# An antibody Fv against the RCK C-terminal domain of PBPRA2144

An arginine projected from a strand in the middle of this site, where acidic side chains from the starting antibody met it. The target was the RCK C-terminal domain of the putative transport protein PBPRA2144 from Photobacterium profundum. Every structure and binding outcome described here was computed, not measured.

Target sequence: KEAEEFEVQNGHKKQNLHTLNVAIRNPNLNGLQLKDVPALAEGDIVCSRLKRGEKLHVPRPDTRIETNDLLHLVGAKHALEKARLVIGE

Starting Fv: VH: EVQLVESGGGLVQPGGSLRLSCAASGFTFSNYDMNWVRQAPGKGLEWVANIFADGDMTYYVDSVRGRFTISRDNAKNSLYLQMNSLRAEDTAVYYCARDLTPIYSPPGNTLAYWGQGTLVTVSS VL: DIQMTQSPSTLSASVGDRVTITCRASQSVYDELAWYQQKPRKAPKLLIYKASNLQSGVPSRFSGSGSGTEFTLTISSLQPDDFATYYCQQIDILPATFGGGTKVEIK

Folding the sequences together gives this model.
Amino acid sequence: KEAEEFEVQNGHKKQNLHTLNVAIRNPNLNGLQLKDVPALAEGDIVCSRLKRGEKLHVPRPDTRIETNDLLHLVGAKHALEKARLVIGE
Amino acid sequence: EVQLVESGGGLVQPGGSLRLSCAASGFTFSNYDMNWVRQAPGKGLEWVANIFADGDMTYYVDSVRGRFTISRDNAKNSLYLQMNSLRAEDTAVYYCARDLTPIYSPPGNTLAYWGQGTLVTVSS
Amino acid sequence: DIQMTQSPSTLSASVGDRVTITCRASQSVYDELAWYQQKPRKAPKLLIYKASNLQSGVPSRFSGSGSGTEFTLTISSLQPDDFATYYCQQIDILPATFGGGTKVEIK
């Protein structure tokens, strides 16, 4: 019930959403804000968590990413696969 | 109606082990990160552990890392806390708690739904 | 870990009073802060999320404000049902630490 409410609230009908953990290995991404990473914006991918070292953060659009950050991504399978190719493993 | 029901609390000697369970209903369990929070008698709240919705990542407060293991079984709508090498300072009511929003909708870590708690007493 | 310092630890007030509880973080947690109410022998109840958003079903006399390191929970006109212990919690980074609590007692 509550998941249905959030799905409607987010403007989405039920979709096959997937999750993927991706480490930032592309050095060209170091220091960018999450909102400026095209692969995430283009794929309607949500970054739900960011792990840096031992710390797990709640990311924001203006959060700057660093090499070796682990991003927990939520989105369509094909979009996540494309994002992984740009971002890292 | 979201419901979380903890069980498995009891009296245990120092150095012993205990496994807590939390039965979830009324929501799609696999869409939410889950948490354990504890409260020693007469004391404040202490966040203990978190597990991602798909179970692939966990995080613990330092005082329990290496001794406690959080896990989940999404097919059974159940959350677990395996507590090993228990100490007197682990004596507390343990609460199962669900995030306010599903993993696809920030913000996270806000605990909107709580169970009734289960008491763990570590005493010789 | 982020330390959360909550003040006062105990507060005596009368029905109808404006009550203010303060929470300070040892580093910026932006607006990632929640407030909870707990009555004896009961689980905590979420009041405010993301510093200022009122949770569904919570009376409008409760409000939250602040960002960064300083946060305030305000009860505009204290009611008998509001005598309880209140906790803040930063939710920006795990471990998601709680403040020490503020017990609001009847004067």

Numbering runs sequentially along each chain. Antibody residues carry a VH or VL label, and unlabelled residues belong to the target. Each mutant was made from and compared with the template, the best design up to that point.

## The N-terminal helix and Arg49

The first mutant, VH Tyr104Leu, replaced a CDR-H3 ring that lay against Glu7 and Leu17 and hydrogen-bonded to the Ala3 backbone. It was a poorer predicted binder. No reliable pose emerged, but leucine lacks both the broad ring and the hydroxyl, and either could have mattered.

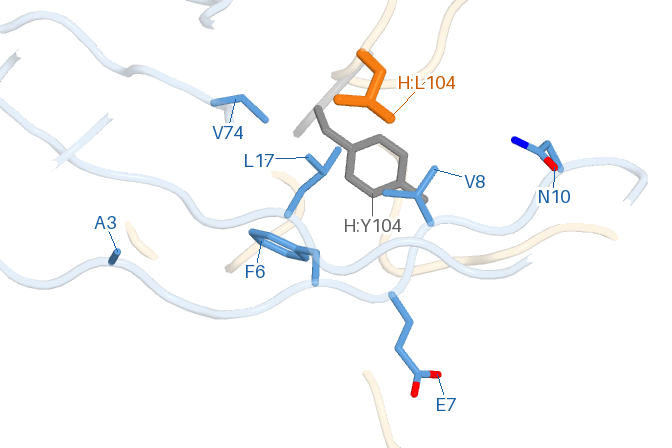
VH Tyr104Leu near Ala3, Glu7 and Leu17, with the old side chain gray, the new one orange and target residues blue. In every panel, a dashed line is a polar contact in that particular model; the text follows the consensus of the predictions, so the two can differ.

VH Asn109Ser shortened a CDR-H3 side chain that hydrogen-bonded to Arg49. Predicted binding was about the same, and the template stayed. Serine kept the bond, so a small hydroxyl apparently served as well as the amide.

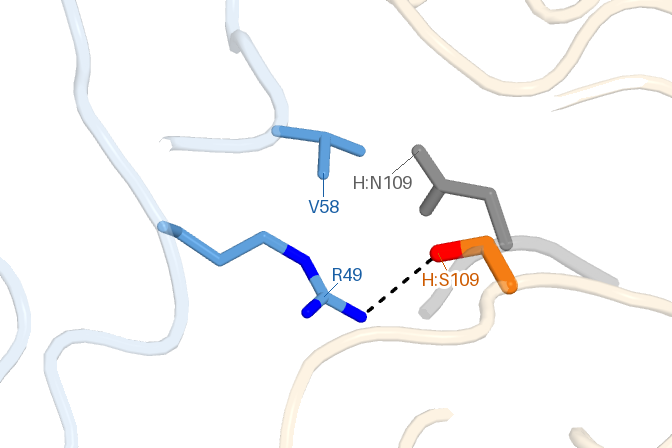
VH Asn109Ser beside Arg49 and Val58.

VH Asp99Pro altered a residue that formed a salt bridge with Arg49. This was a comparable predicted binder and was not kept. Proline made no lasting target contact, which suggested that the bridge was dispensable, perhaps because VH Asp33 also paired with the arginine.

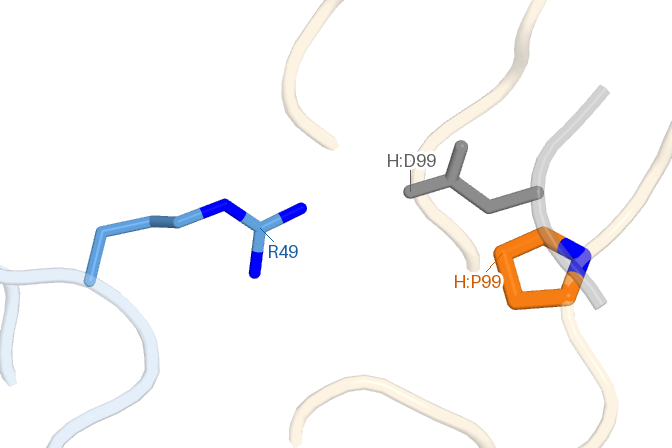
VH Asp99Pro beside Arg49.

## The strands from Asn21 to His57

In CDR-H2, VH Asp56Ser changed the hydrogen-bond partner of Asn21. The mutant was a better predicted binder and became the template. Serine preserved the bond, while VH Tyr104 gained packing against Asn10 and Lys14. A neutral partner may have suited the uncharged asparagine because it costs less to strip of water than a carboxylate.

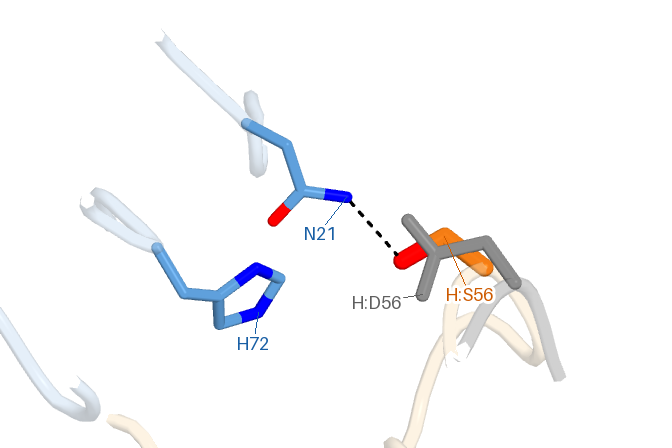
VH Asp56Ser with Asn21 and His72.

The next mutant combined VH Asp33Glu, at the Arg49 salt bridge, and VH Met57Leu, at a contact with Leu70, with two CDR-L3 mutations. VL Ile93Val changed a residue resting on Lys55 and His57, and VL Leu94Ser one that packed against Leu56 and paired with its backbone. Together they gave a better predicted binder, and all four were carried forward.

VH Glu33 kept the bridge and also lay along Arg49, while the VH Asp99 bridge disappeared. VH Leu57 only grazed the target, and VL Val93 retained the earlier packing. VL Ser94 kept its predecessor's contacts and added a hydrogen bond to the Leu56 backbone. That bond and the longer acid were plausible contributors, though neither was tested alone.

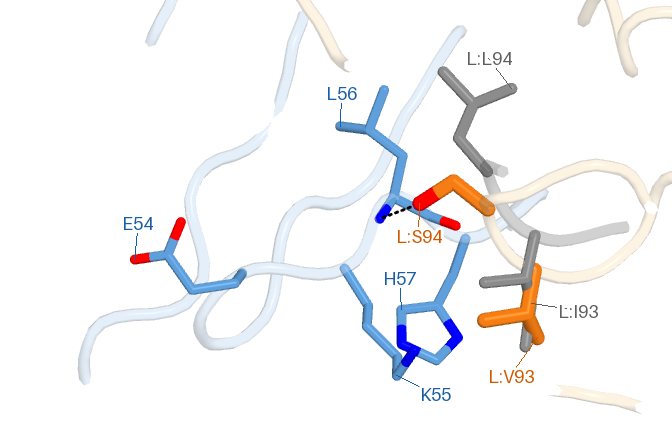
VL Ile93Val and VL Leu94Ser along Lys55, Leu56 and His57.

VH Tyr59Met, at a ring that merely brushed Glu54, Lys55 and Leu56, was paired with VH Asn109Ser, at the hydrogen bond to Arg49. The result, a better predicted binder, became the template. Methionine packed against Leu56 and VH Leu57 settled onto Lys51, while VH Ser109 made only faint contact. Since the serine had been neutral on an earlier template, the flexible, nonpolar methionine was the likelier source of the gain.

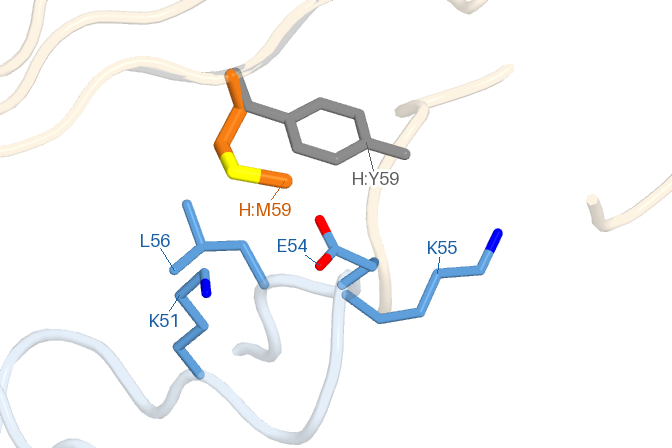
VH Tyr59Met near Lys51, Glu54, Lys55 and Leu56.

## Lys14 and Arg60

VH Asn31Arg replaced a residue that grazed Lys14, and VH Thr101Val one with no steady target contact. This pair made a poorer predicted binder. The arginine lay against Lys14, bringing like charges together, and the valine made no lasting contact. VH Ile103 lost its packing on Val74, although the VH Asp99 bridge returned. Repulsion was a plausible cause, but it was not isolated.

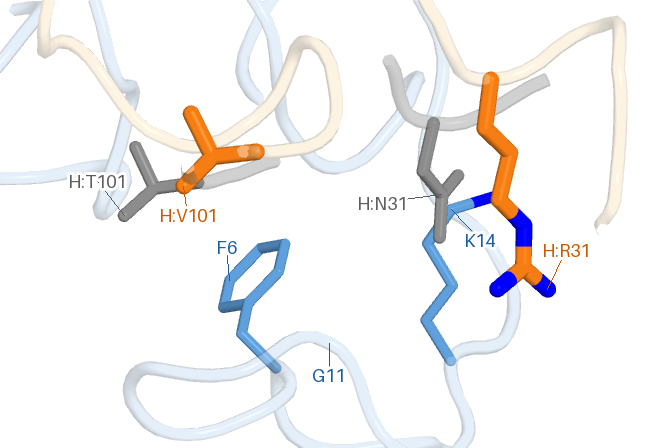
VH Asn31Arg and VH Thr101Val near Phe6, Gly11 and Lys14.

VH Ser105Gly, at a position without stable target contact, came with VL Asp92Glu, whose aspartate bridged to Arg60 and paired backbones with Val58. The mutant was a better predicted binder and took over as template. Glutamate kept both interactions. Glycine only skimmed Phe6 and Val46, but neighbouring VH Pro106 now packed on Phe6, while VH Pro107 left Val58. Glycine's backbone freedom may have let the loop reseat, though the longer acid could also have helped.

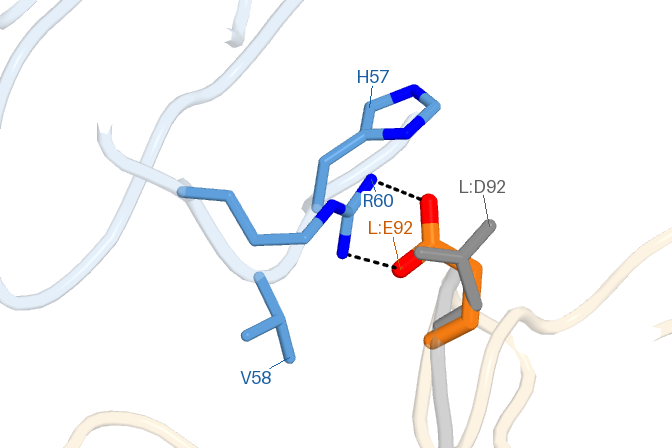
VL Asp92Glu beside His57, Val58 and Arg60.

## The helix face at Glu2, Phe6 and Glu7

VH Tyr104Leu was tried again, now with VL Val93Asn. In this template the tyrosine packed against Phe6, Glu7, Asn10 and Leu17, and the valine against Lys55 and His57. The mutant was a far poorer predicted binder. Leucine kept Phe6 and Leu17 and reached Val46 and Val74, but left Glu7 and Asn10, while asparagine kept only His57. VH Pro106 lost Phe6, and VL Tyr49 lost its hydrogen bond to Glu2. As in the first mutant, leucine seemed an inadequate substitute for the ring, though the asparagine may have added to the loss.

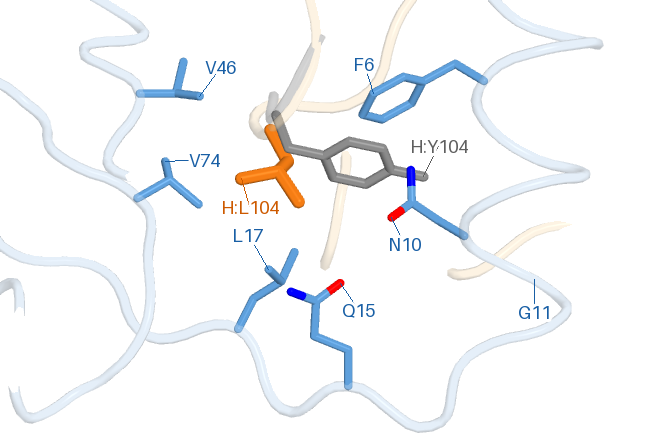
VH Tyr104Leu among Phe6, Asn10, Leu17, Val46 and Val74.

VH Tyr32Leu replaced a ring that hydrogen-bonded to and packed against Glu7, while VH Gly105Ser restored serine where glycine had skimmed Phe6 and Val46. A much poorer predicted binder resulted. Leucine made no steady contact, serine only brushed Val46, and VH Pro106 and VL Tyr49 lost the same interactions as before. Removing the Glu7 partner and restricting the loop could each have loosened the hold on the helix.

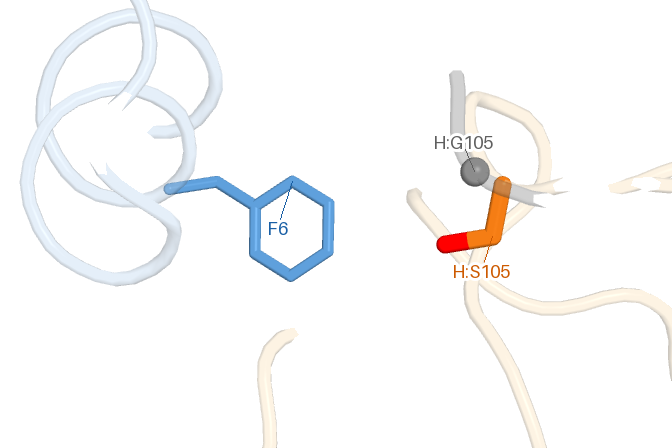
VH Gly105Ser near Phe6.

VH Pro102Val changed a residue lying on Phe6, and VL Tyr49Asp a framework ring that packed against and hydrogen-bonded to Glu2. This too was a far poorer predicted binder. Valine only grazed Glu7 and aspartate made no lasting contact, while VH Tyr32 lost Glu7 and VH Tyr104 lost Asn10. An acid facing Glu2 was probably unfavorable, and the proline may have helped shape the loop.

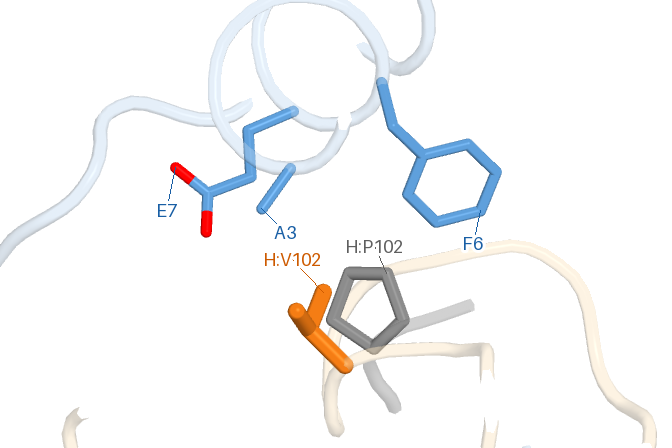
VH Pro102Val near Ala3, Phe6 and Glu7.

## Lys55, the helix and the adjoining strands

VL Pro95Arg replaced a CDR-L3 residue in only light contact with Lys55. It yielded a poorer predicted binder. Arginine found no steady partner, and VL Asp1 lost its salt bridge to Lys55. Farther away, VH Tyr32 and VH Pro102 lost packing on the helix. Proline may have braced the loop, and positive charge near the lysine may have been unwelcome.

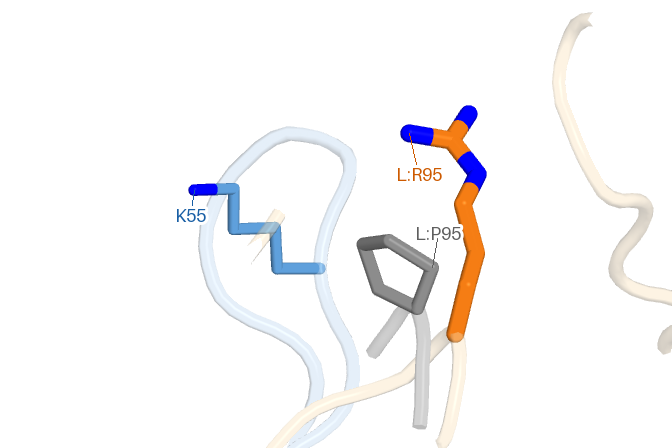
VL Pro95Arg beside Lys55.

Another mutant joined VH Tyr32Leu, at the Glu7 contact, with VH Tyr104Ile, at the ring spanning Phe6, Glu7, Asn10 and Leu17. It was a much poorer predicted binder. Leucine again lacked steady contact, isoleucine held only Phe6, and VH Pro106 and VH Pro107 lost Phe6 and Pro59, respectively. Smaller aliphatic side chains apparently could not cover this partly polar face.

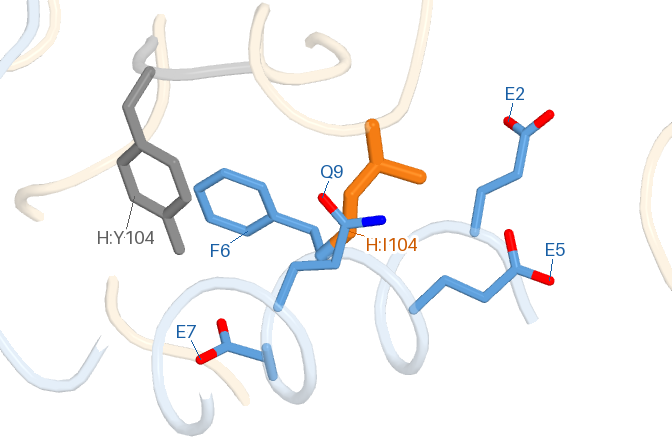
VH Tyr104Ile near Glu2, Phe6 and Glu7, with the old binder laid onto the new pose.

VH Tyr113Glu altered a residue that grazed Glu4, and VL Ser94Asp the serine bonded to the Leu56 backbone. The combination was a far poorer predicted binder. Glutamate made no stable contact, and aspartate kept the backbone pairing and packing but lost the extra hydrogen bond. Packing by VH Tyr32, VH Glu33 and VH Tyr104 also diminished. Aspartate cannot ordinarily donate a hydrogen bond as serine can, and an acid near Glu4 may have been repelled.

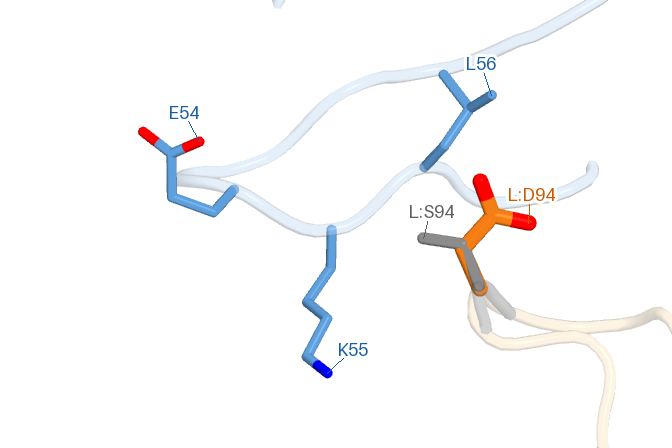
VL Ser94Asp beside Glu54, Lys55 and Leu56.

VH Thr101Ala, at a residue brushing Ala3, was combined with VH Ile103Glu, at one packing on Val74. This was an about equally good predicted binder, and the template stayed. Glutamate kept the Val74 contact and hydrogen-bonded to His72, alanine grazed Phe6, and VH Tyr104 lost its packing on Phe6. The gain and loss may have cancelled.

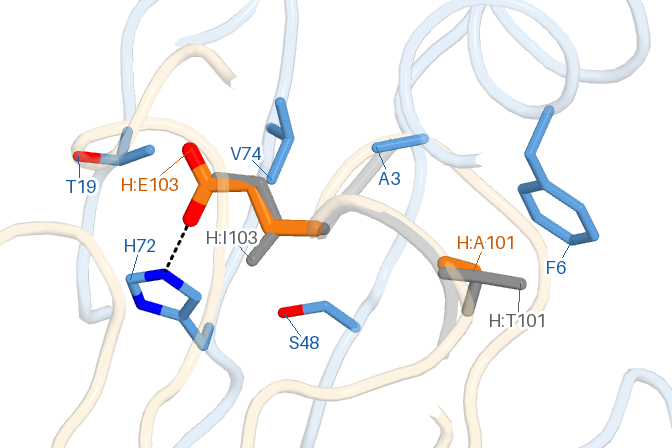
VH Ile103Glu and VH Thr101Ala near Ala3, Phe6, His72 and Val74.

## The whole interface

The best design was the template formed by adding VH Ser105Gly and VL Asp92Glu. It also carried VH Asp33Glu, VH Asp56Ser, VH Met57Leu, VH Tyr59Met, VH Asn109Ser, VL Ile93Val and VL Leu94Ser. It was a far better predicted binder than the starting Fv, with a confidently modelled interface.

Final Fv: VH: EVQLVESGGGLVQPGGSLRLSCAASGFTFSNYEMNWVRQAPGKGLEWVANIFADGSLTMYVDSVRGRFTISRDNAKNSLYLQMNSLRAEDTAVYYCARDLTPIYGPPGSTLAYWGQGTLVTVSS VL: DIQMTQSPSTLSASVGDRVTITCRASQSVYDELAWYQQKPRKAPKLLIYKASNLQSGVPSRFSGSGSGTEFTLTISSLQPDDFATYYCQQIEVSPATFGGGTKVEIK

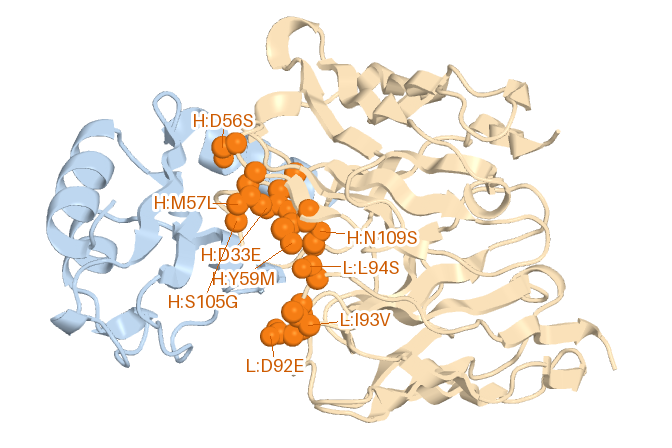
The final complex, with the target pale blue, the binder pale orange and side chains that differ from the start as orange spheres.

On the helix, the predictions favored tyrosines at VH 104, VH 32 and VL 49, covering Glu2, Phe6, Glu7 and Asn10, with prolines against Phe6 and glycine at VH 105. Only the first of these tyrosines was tested alone. Arg49 and Arg60 were well served by glutamates at VH 33 and VL 92, and the extra acid at VH 99 appeared optional.

Along the strands, the predictions favored serine at VH 56 facing Asn21, nonpolar side chains at VH 52, VH 57 and VH 59 over Leu56 and Lys51, and CDR-L3 backbone pairing with Leu56 and Val58, with serine at VL 94. They disfavored aliphatic replacements for the helix-facing tyrosines and arginine in place of VL Pro95. With less certainty, because those mutations came in pairs, they also disfavored positive charge near Lys14 and acids near Glu2, Glu4 or the Leu56 backbone.